# Substitutions in a minibinder against an N-acetyltransferase

The starting design is a 78-residue minibinder modelled against an N-acetyltransferase from Alphaproteobacteria.

Target sequence: MIRTPRLILRPARPSDLADVHAMLSDRRAMRYWSRPEHETMQESRDWLAALIANDADDYLIEHQGRIIGKAGMWRIPEVGFLLHPDFQRQGLASEAMEAVIPHLFATHALPELVAEADPRNAASLKLLSRLGFVETRRASRTMQWRDEWCDSVYFALKRDDWQRRGR

Starting design: MKYTLTFNAETEEYTFTGEDGSAETVSEDEFKDLFLNGKFVYDAETDTATILPPEEAAKRKALYEALVADRQTANNRF

Here is the predicted structure of the unmutated complex.
């Protein structure tokens, strides 16, 4: 469990299902993420079960007793992030990721973390840049979101660069 | 069999409480093991856990193993 001034970053629990479904069924939340919004509770139940099965590296973001997002390493060494749109533009994304990143570097002997984003997702690109991630490449037509082919931008954050920033 | 499921954040323990008031408490690690082995299903609307018979538990465990494998290929990007 990682605590920040406004957030608790913790492992998922079965009791999180309602909040998780509310987030993953929201079209705005999922627009630029890895798949379309969930249409059924069962999709969210399956997603949550897989997250619970993950080790302690991929966290739910709890804010005032509500799950509002996720942050962490879903596959070594790649980090992912999701925040419900109603909670964006409040510094919560930076607060969460600035707490998670040093924990991941302290727990794993990784020379770097990597990330991927849709180039149209301006908020995620700004967040990644602010965290010190550096763009490493771009690729076209990397995934299909419904009938739409989407592109990707790839990023890396070197452990030495993070430590040099005083983190 | 159906239990009320509660979590204690200070101790990081789950308690299964039966209709007769009997209670059994397990660590978070024990709880994860029971869940992932398909021993119960959780109903978030009622905060209840229903114990599954062994054949159904085995089917659910196989489902979770498949979902974990799929997650290793599923993108969780920014």
């Amino acid at each position: 469990m990682i605590r920040t001034p406004r957030l608790i970053l913790r492992p998922a629990r079965p009791s999180d299902l309602a909040d998780v479904h509310a987030m993953l069924s929201d079209r705005r939340a999922m627009r630029y993420w890895s798949r379309p919004e969930h249409e059924t509770m069962q999709e969210s139940r399956d997603w949550l079960a897989a997250l619970i099965a993950n080790d302690a590296d991929d966290y739910l973001i709890e804010h005032q007793g509500r799950i509002i997002g996720k942050a962490g390493m879903w596959r070594i060494p790649e980090v992912g992030f999701l925040l419900h749109p109603d909670f964006q533009r409040q510094g919560l994304a930076s607060e969460a990721m600035e707490a998670v990143i040093p924990h991941l570097f302290a727990t794993h002997a990784l020379p770097e973390l990597v990330a991927e984003a849709d180039p149209r997702n301006a908020a995620s690109l700004k967040l990644l840049s602010r965290l010190g991630f550096v763009e490493t490449r771009r690729a076209s037509r990397t995934m299909q979101w419904r009938d739409e082919w989407c592109d990707s931008v790839y990023f890396a954050l070197k452990r030495d660069d993070w430590q040099r920033r005083g983190r | 069999m159906k239990y009320t499921l509660t979590f204690n954040a200070e101790t990081e323990e789950y308690t299964f409480t039966g209709e007769d008031g009997s209670a059994e408490t397990v660590s978070e690690d024990e709880f994860k093991d029971l869940f992932l082995n398909g021993k119960f299903v959780y109903d978030a609307e009622t905060d209840t856990a229903t114990i599954l018979p062994p054949e159904e538990a085995a089917k659910r465990k196989a489902l979770y193993e498949a979902l974990v494998a799929d997650r290793q290929t599923a993108n969780n990007r920014f």

The binder's two helices rest against the target helix that includes Asp46 and Ala53, while its strands and first helix cover target Arg13 to Ser15. Its C-terminal loop reaches past target Trp33 and Trp74 toward Glu116 and Phe81. All structures and binding outcomes here are computer predictions, not measurements.

## 1. L67K

What happens when lysine replaces Leu67 in the binder's second helix?

Prediction: Computed binding goes down. Leu67 lies against target Asp46, so lysine might seem a natural partner, but the mutant cannot be placed reliably on the target. No new contacts are available to explain the result, and leucine stays.

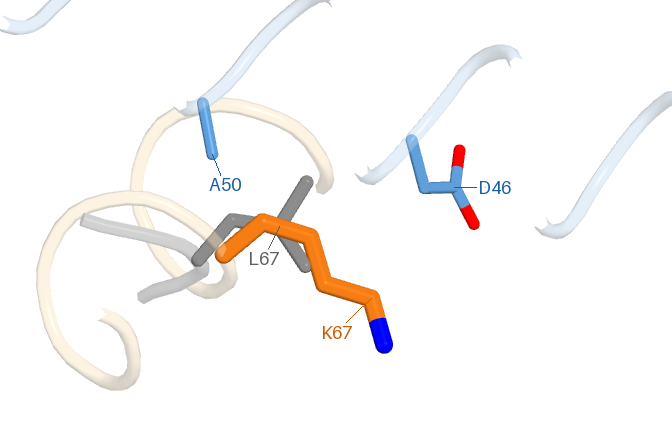
L67K beside target Asp46 and Ala50, with the old side chain gray, the new one orange and target residues blue. Only one of the repeated predictions is pictured each time, with dashes for its possible hydrogen bonds; some don't hold up in repeat predictions, and the text doesn't count them.

## 2. F35M

How does methionine compare with Phe35 in the binder's first helix?

Prediction: The mutant is predicted to bind more weakly and is set aside. Phe35 covers a nonpolar patch of target Pro14, Ala49 and Ile52, whereas methionine yields no trustworthy bound structure. A rigid ring may support this patch better than a flexible chain.

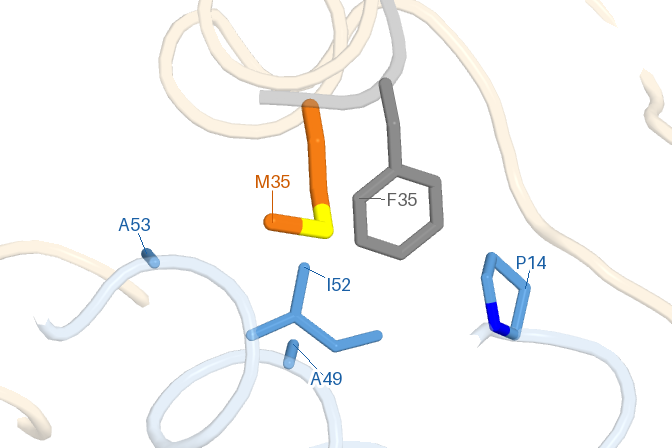
F35M with target Pro14, Ala49, Ile52 and Ala53.

## 3. L36K

What does lysine do in place of Leu36, also in the binder's first helix?

Prediction: Computed binding goes up sharply. Lysine keeps leucine's contact with target Ala53 and adds a salt bridge to target Asp55. Its hydrocarbon stem and charged tip probably suit this border between nonpolar and acidic surface. Elsewhere, binder Val68 gains contact with target Ala50, and binder Arg77 loses a backbone hydrogen bond to target Ser34. L36K is carried forward.

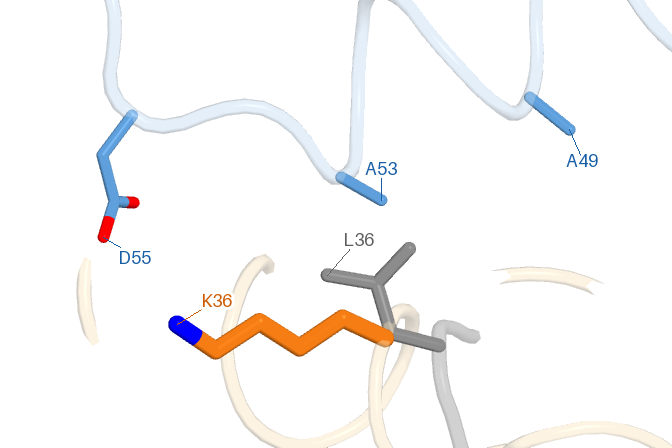
L36K with target Ala49, Ala53 and Asp55.

## 4. F7Y

Does adding a hydroxyl to Phe7, on the binder's first strand, matter?

Prediction: Computed binding is about the same. Both rings lie against target Arg13, and tyrosine also hydrogen-bonds to it, while binder Gln72 gains a bond to target Asn54. These bonds may merely replace ones made with water. Phenylalanine stays.

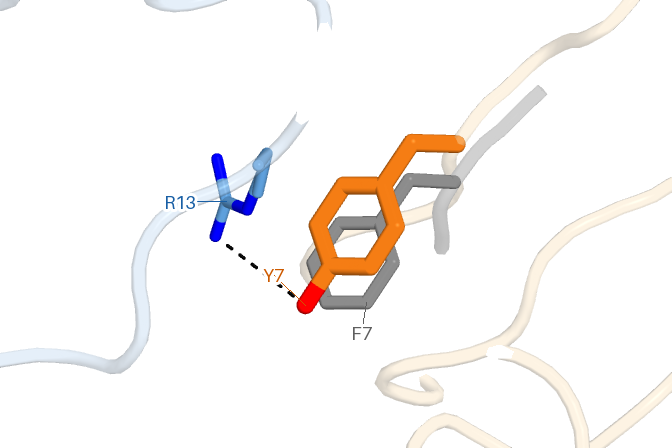
F7Y beside target Arg13.

## 5. F78T

What follows when the binder's terminal Phe78 becomes threonine?

Prediction: The calculation shows little preference, so phenylalanine remains. Its ring fills a nonpolar target pocket that includes Val79, Phe81, Met97 and Leu128. Threonine touches less of it, but keeps the backbone bond to target Glu116 and adds hydrogen bonds with target Phe81 and Ser124, which may offset the lost packing.

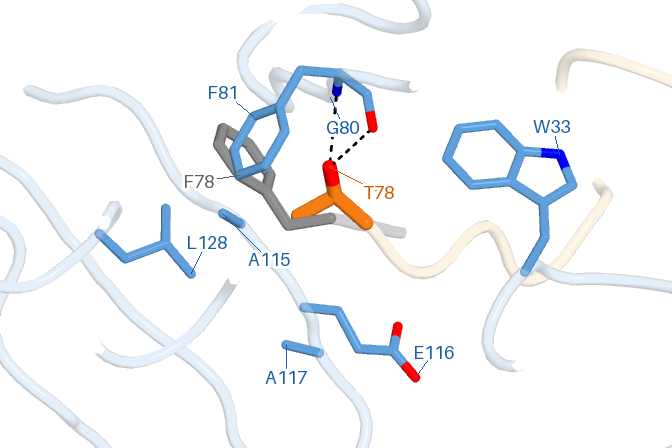
F78T with target Gly80, Phe81, Glu116 and Leu128.

## 6. N75R

How does arginine fare in place of Asn75 in the binder's terminal loop?

Prediction: It is disfavored by the calculation and is not kept. Asparagine's hydrogen bond to target Glu116 becomes a salt bridge, and arginine also reaches target Thr142 and Met143. However, binder Asn76 loses its backbone bond to target Trp74. Accommodating the long side chain may cost the loop more than it gains.

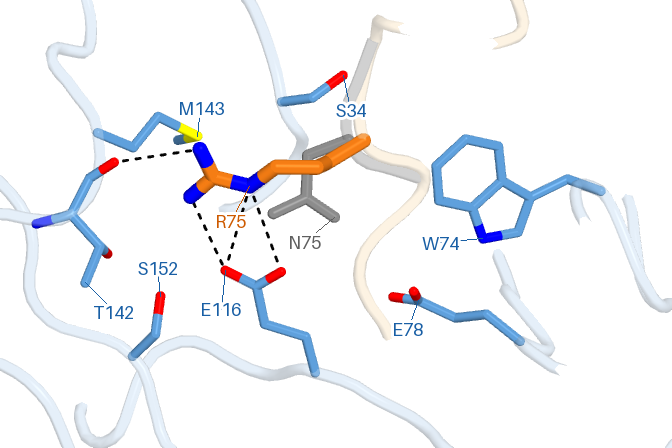
N75R with target Trp74, Glu116, Thr142 and Met143.

## 7. R77A

What if Arg77, in the same binder loop, is trimmed to alanine?

Prediction: The mutant is expected to be a weaker binder. Arginine forms salt bridges with target Glu116 and Asp118 and hydrogen-bonds to target Ser152 and the Asp151 backbone. Alanine only grazes the target, and binder Asn75, Asn76 and Phe78 lose hydrogen bonds too. Arginine seems to anchor the loop, and it stays.

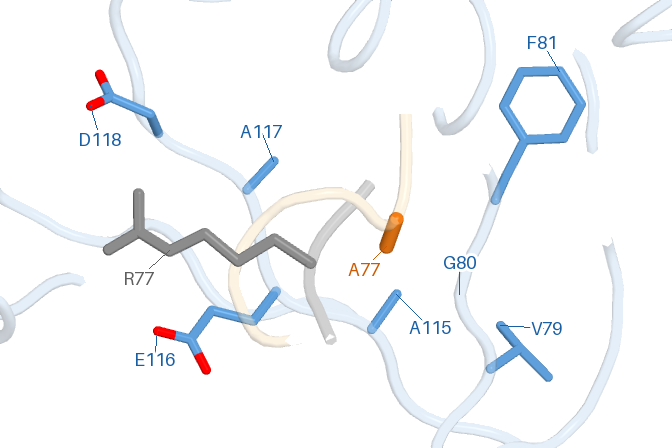
R77A with target Phe81, Glu116 and Asp118.

## 8. R77M

And if binder Arg77 becomes methionine, which is long but uncharged?

Prediction: Computed binding again falls, and arginine is retained. Methionine preserves the packing against target Glu116 to Asp118 and Met143, but not the salt bridges or hydrogen bonds. Together with alanine, this suggests that the acidic site needs arginine's charged head as well as its length.

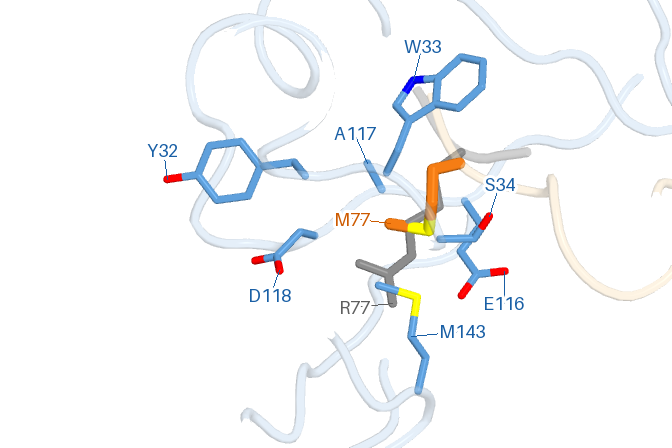
R77M with target Trp33, Glu116, Asp118 and Met143.

## 9. R71Y

What is the effect of tyrosine in place of Arg71 in the binder's second helix?

Prediction: The mutant is predicted to bind more tightly. Arginine pairs with target Asp58 but sits near the like charge of target Lys70. Tyrosine hydrogen-bonds to both and nestles against target Trp47, Ala50, Asn54 and Trp74. Relief of repulsion and added aromatic packing probably both help. The best design so far becomes L36K/R71Y.

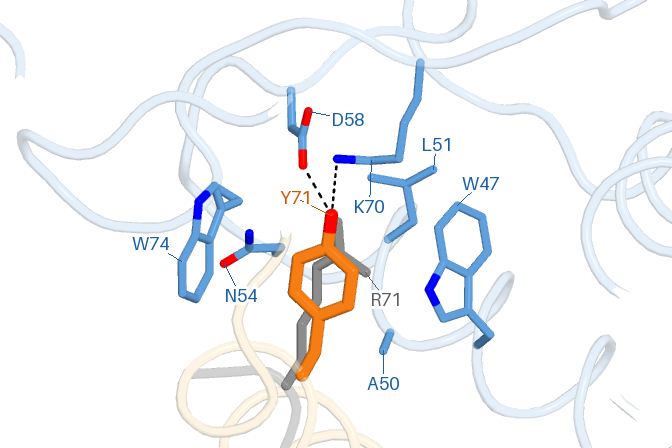
R71Y with target Trp47, Asp58, Lys70 and Trp74.

## 10. L63Y

How does tyrosine fare at Leu63, earlier in that binder helix?

Prediction: Computed binding holds level. Leucine has no lasting contact with the target, while tyrosine reaches target Asp46 with a hydrogen bond. A bond at the rim, in competition with water, may be worth little. Leucine stays.

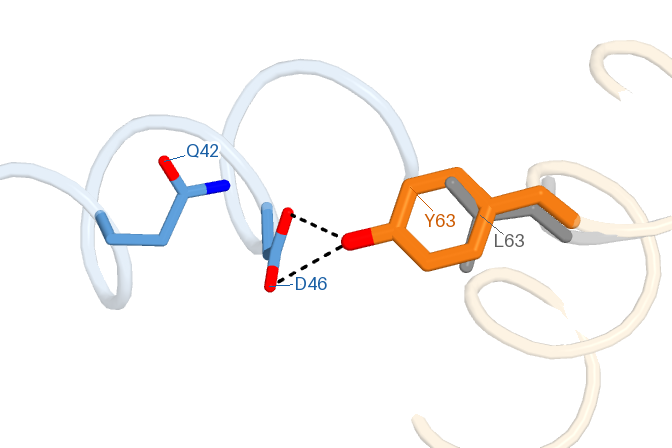
L63Y with target Gln42 and Asp46.

## 11. Y64I

What happens when the neighboring binder residue, Tyr64, becomes isoleucine?

Prediction: The substitution is favored by the calculation. Tyrosine rests on target Ala49, whereas isoleucine only brushes target Ala53. Binder Lys32 and Phe35 now reach that same Ala53, although binder Val68 leaves target Asn54. The smaller residue may let the first helix settle closer. The best design so far is now L36K/Y64I/R71Y.

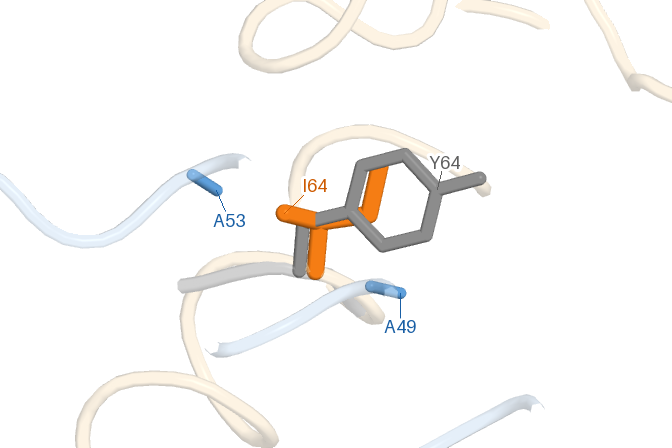
Y64I with target Ala49 and Ala53.

## 12. N76A

What does alanine do in place of Asn76 in the binder's terminal loop?

Prediction: Computed binding scarcely changes. Alanine loses the hydrogen bonds to target Lys70 and Trp74 but still lies against target Trp33 and Trp74, suggesting that those bonds add little. The substitution is not adopted.

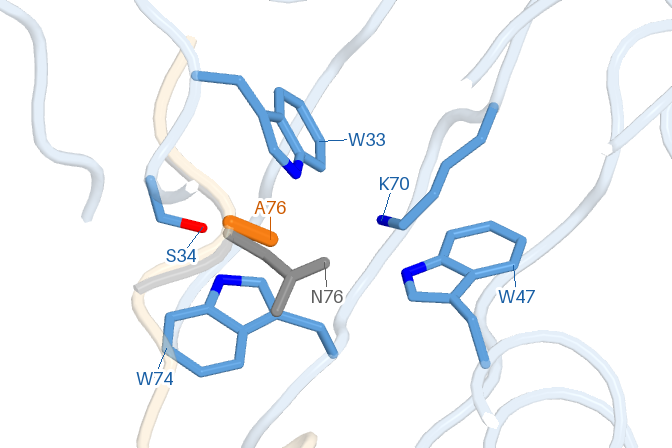
N76A with target Trp33, Lys70 and Trp74.

## 13. F78K

What if the binder ends in lysine rather than Phe78?

Prediction: The mutant is expected to bind about as well. Lysine leaves the nonpolar pocket for target Trp33, and its backbone bonds to target Asp118 instead of Glu116. Binder Arg77 also loses its salt bridge to target Glu116. The tail apparently has more than one workable arrangement. Phenylalanine stays.

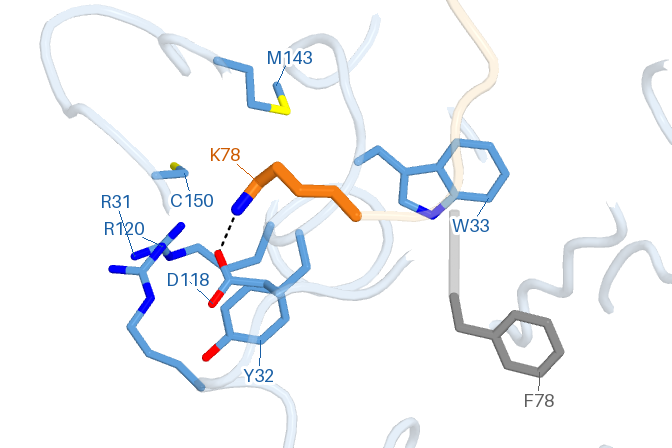
F78K, with the old binder overlaid on the new pose, near target Trp33 and Asp118.

## 14. N75Q

Does lengthening binder Asn75 to glutamine make a difference?

Prediction: Computed binding stays much the same, and asparagine is kept. In the best design so far, this position holds target Ser34 through a backbone hydrogen bond, which glutamine preserves.

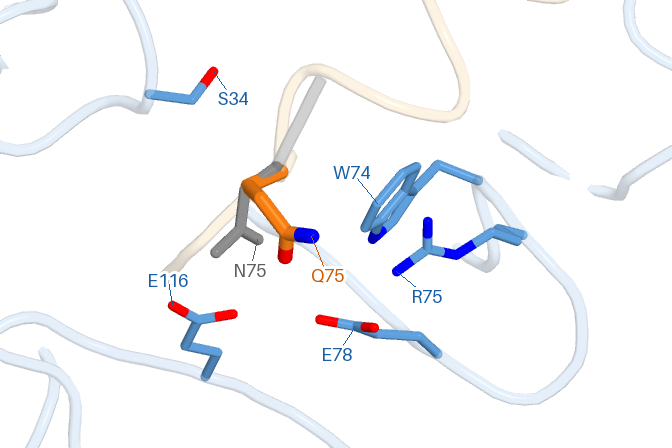
N75Q with target Ser34, Trp74 and Glu116.

## 15. N75D

What about negatively charged aspartate at the same binder position?

Prediction: The calculation is indifferent, so asparagine remains. Aspartate loses the bond to target Ser34 and only skims that residue and target Trp74. Position 75 seems to contribute little, though arginine was disfavored there in an earlier design.

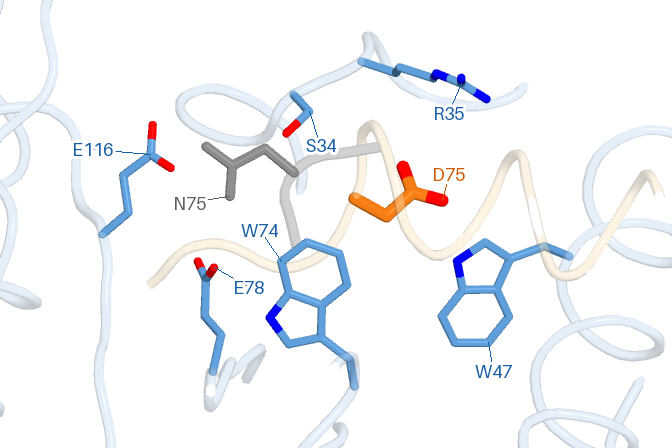
N75D with target Ser34, Arg35 and Trp74.

## 16. N76S

How does serine compare with the binder's Asn76?

Prediction: Binding is predicted to be similar. Serine still touches target Trp74 but gives up target Trp33 and asparagine's hydrogen bonds. As with alanine, a smaller side chain appears sufficient. The design is left unchanged.

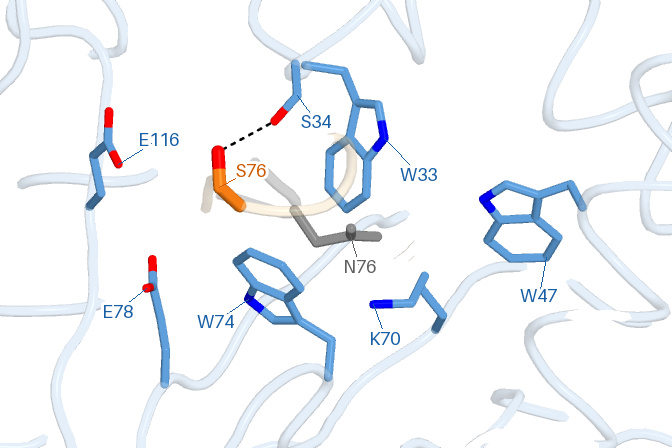
N76S with target Trp33, Lys70 and Trp74.

## 17. A74D

What follows when Ala74, in the binder's terminal loop, becomes aspartate?

Prediction: Computed binding hardly moves. Alanine makes only glancing contact. Aspartate gains a backbone bond to target Ser34 and a salt bridge to target Arg75, but approaches the negative target Glu116. Attraction and repulsion may cancel, and alanine stays.

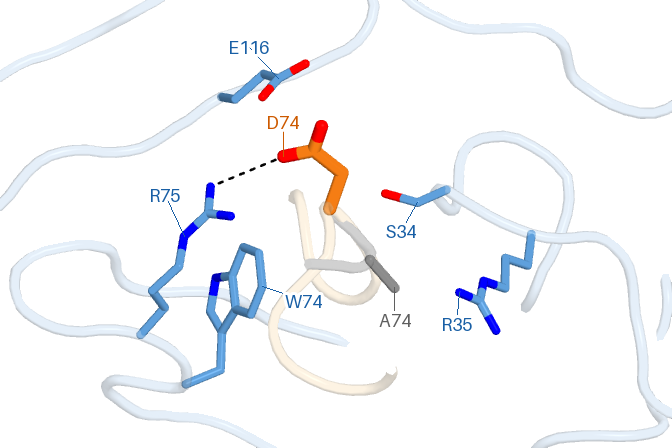
A74D with target Ser34, Arg75 and Glu116.

## 18. F31L

What is the effect of leucine in place of Phe31 in the binder's first helix?

Prediction: The mutant is predicted to bind more weakly and is dropped. Both residues touch target Pro14, but binder Phe35 loses contact with target Ala53. New contacts, including a salt bridge from binder Glu28 to target Arg13, apparently do not compensate. The larger ring may help seat this helix.

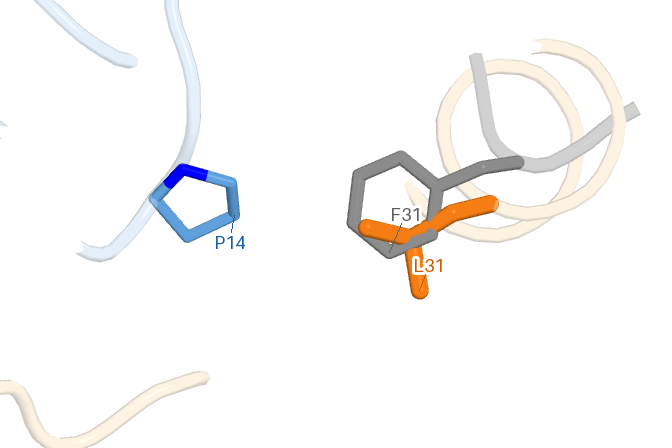
F31L beside target Pro14.

## What this target wants

The best design overall is L36K/Y64I/R71Y, predicted to bind far more tightly than the start, with a confidently modelled interface.

Final design: MKYTLTFNAETEEYTFTGEDGSAETVSEDEFKDLFKNGKFVYDAETDTATILPPEEAAKRKALIEALVADYQTANNRF

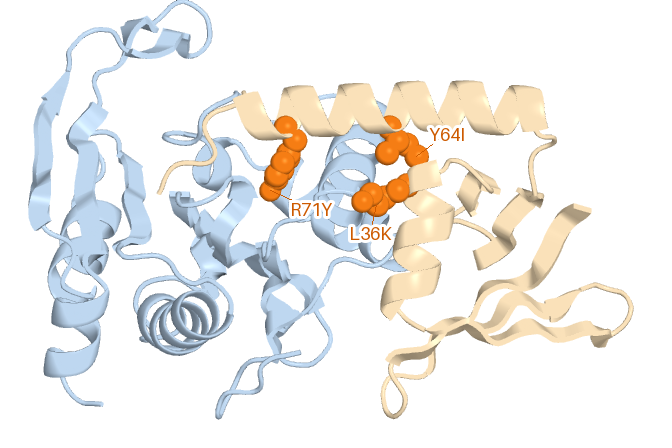
The final complex, with the target pale blue, the binder pale orange and the L36K/Y64I/R71Y side chains as orange spheres.

In the binder's first helix, the predictions favor phenylalanines at 31 and 35, over target Pro14 and the patch around Ile52, and lysine at 36 beside target Asp55. In the second helix they favor isoleucine over tyrosine at 64, leucine at 67, and tyrosine at 71, where a neutral polar ring can meet target Asp58, Lys70 and the nearby tryptophans. In the terminal loop they favor arginine at 77, facing target Glu116 and Asp118.

The calculation disfavors replacing the binder's rings at 31 and 35 with the aliphatic residues tried, placing lysine at 67 or arginine at 75, and removing the charged group at 77. Binder positions 7, 63, 74, 76 and 78 tolerate the substitutions tried, as does 75 with glutamine or aspartate. An extra hydrogen bond or salt bridge does not by itself ensure tighter predicted binding, so each must be weighed against nearby charges and the contacts it displaces.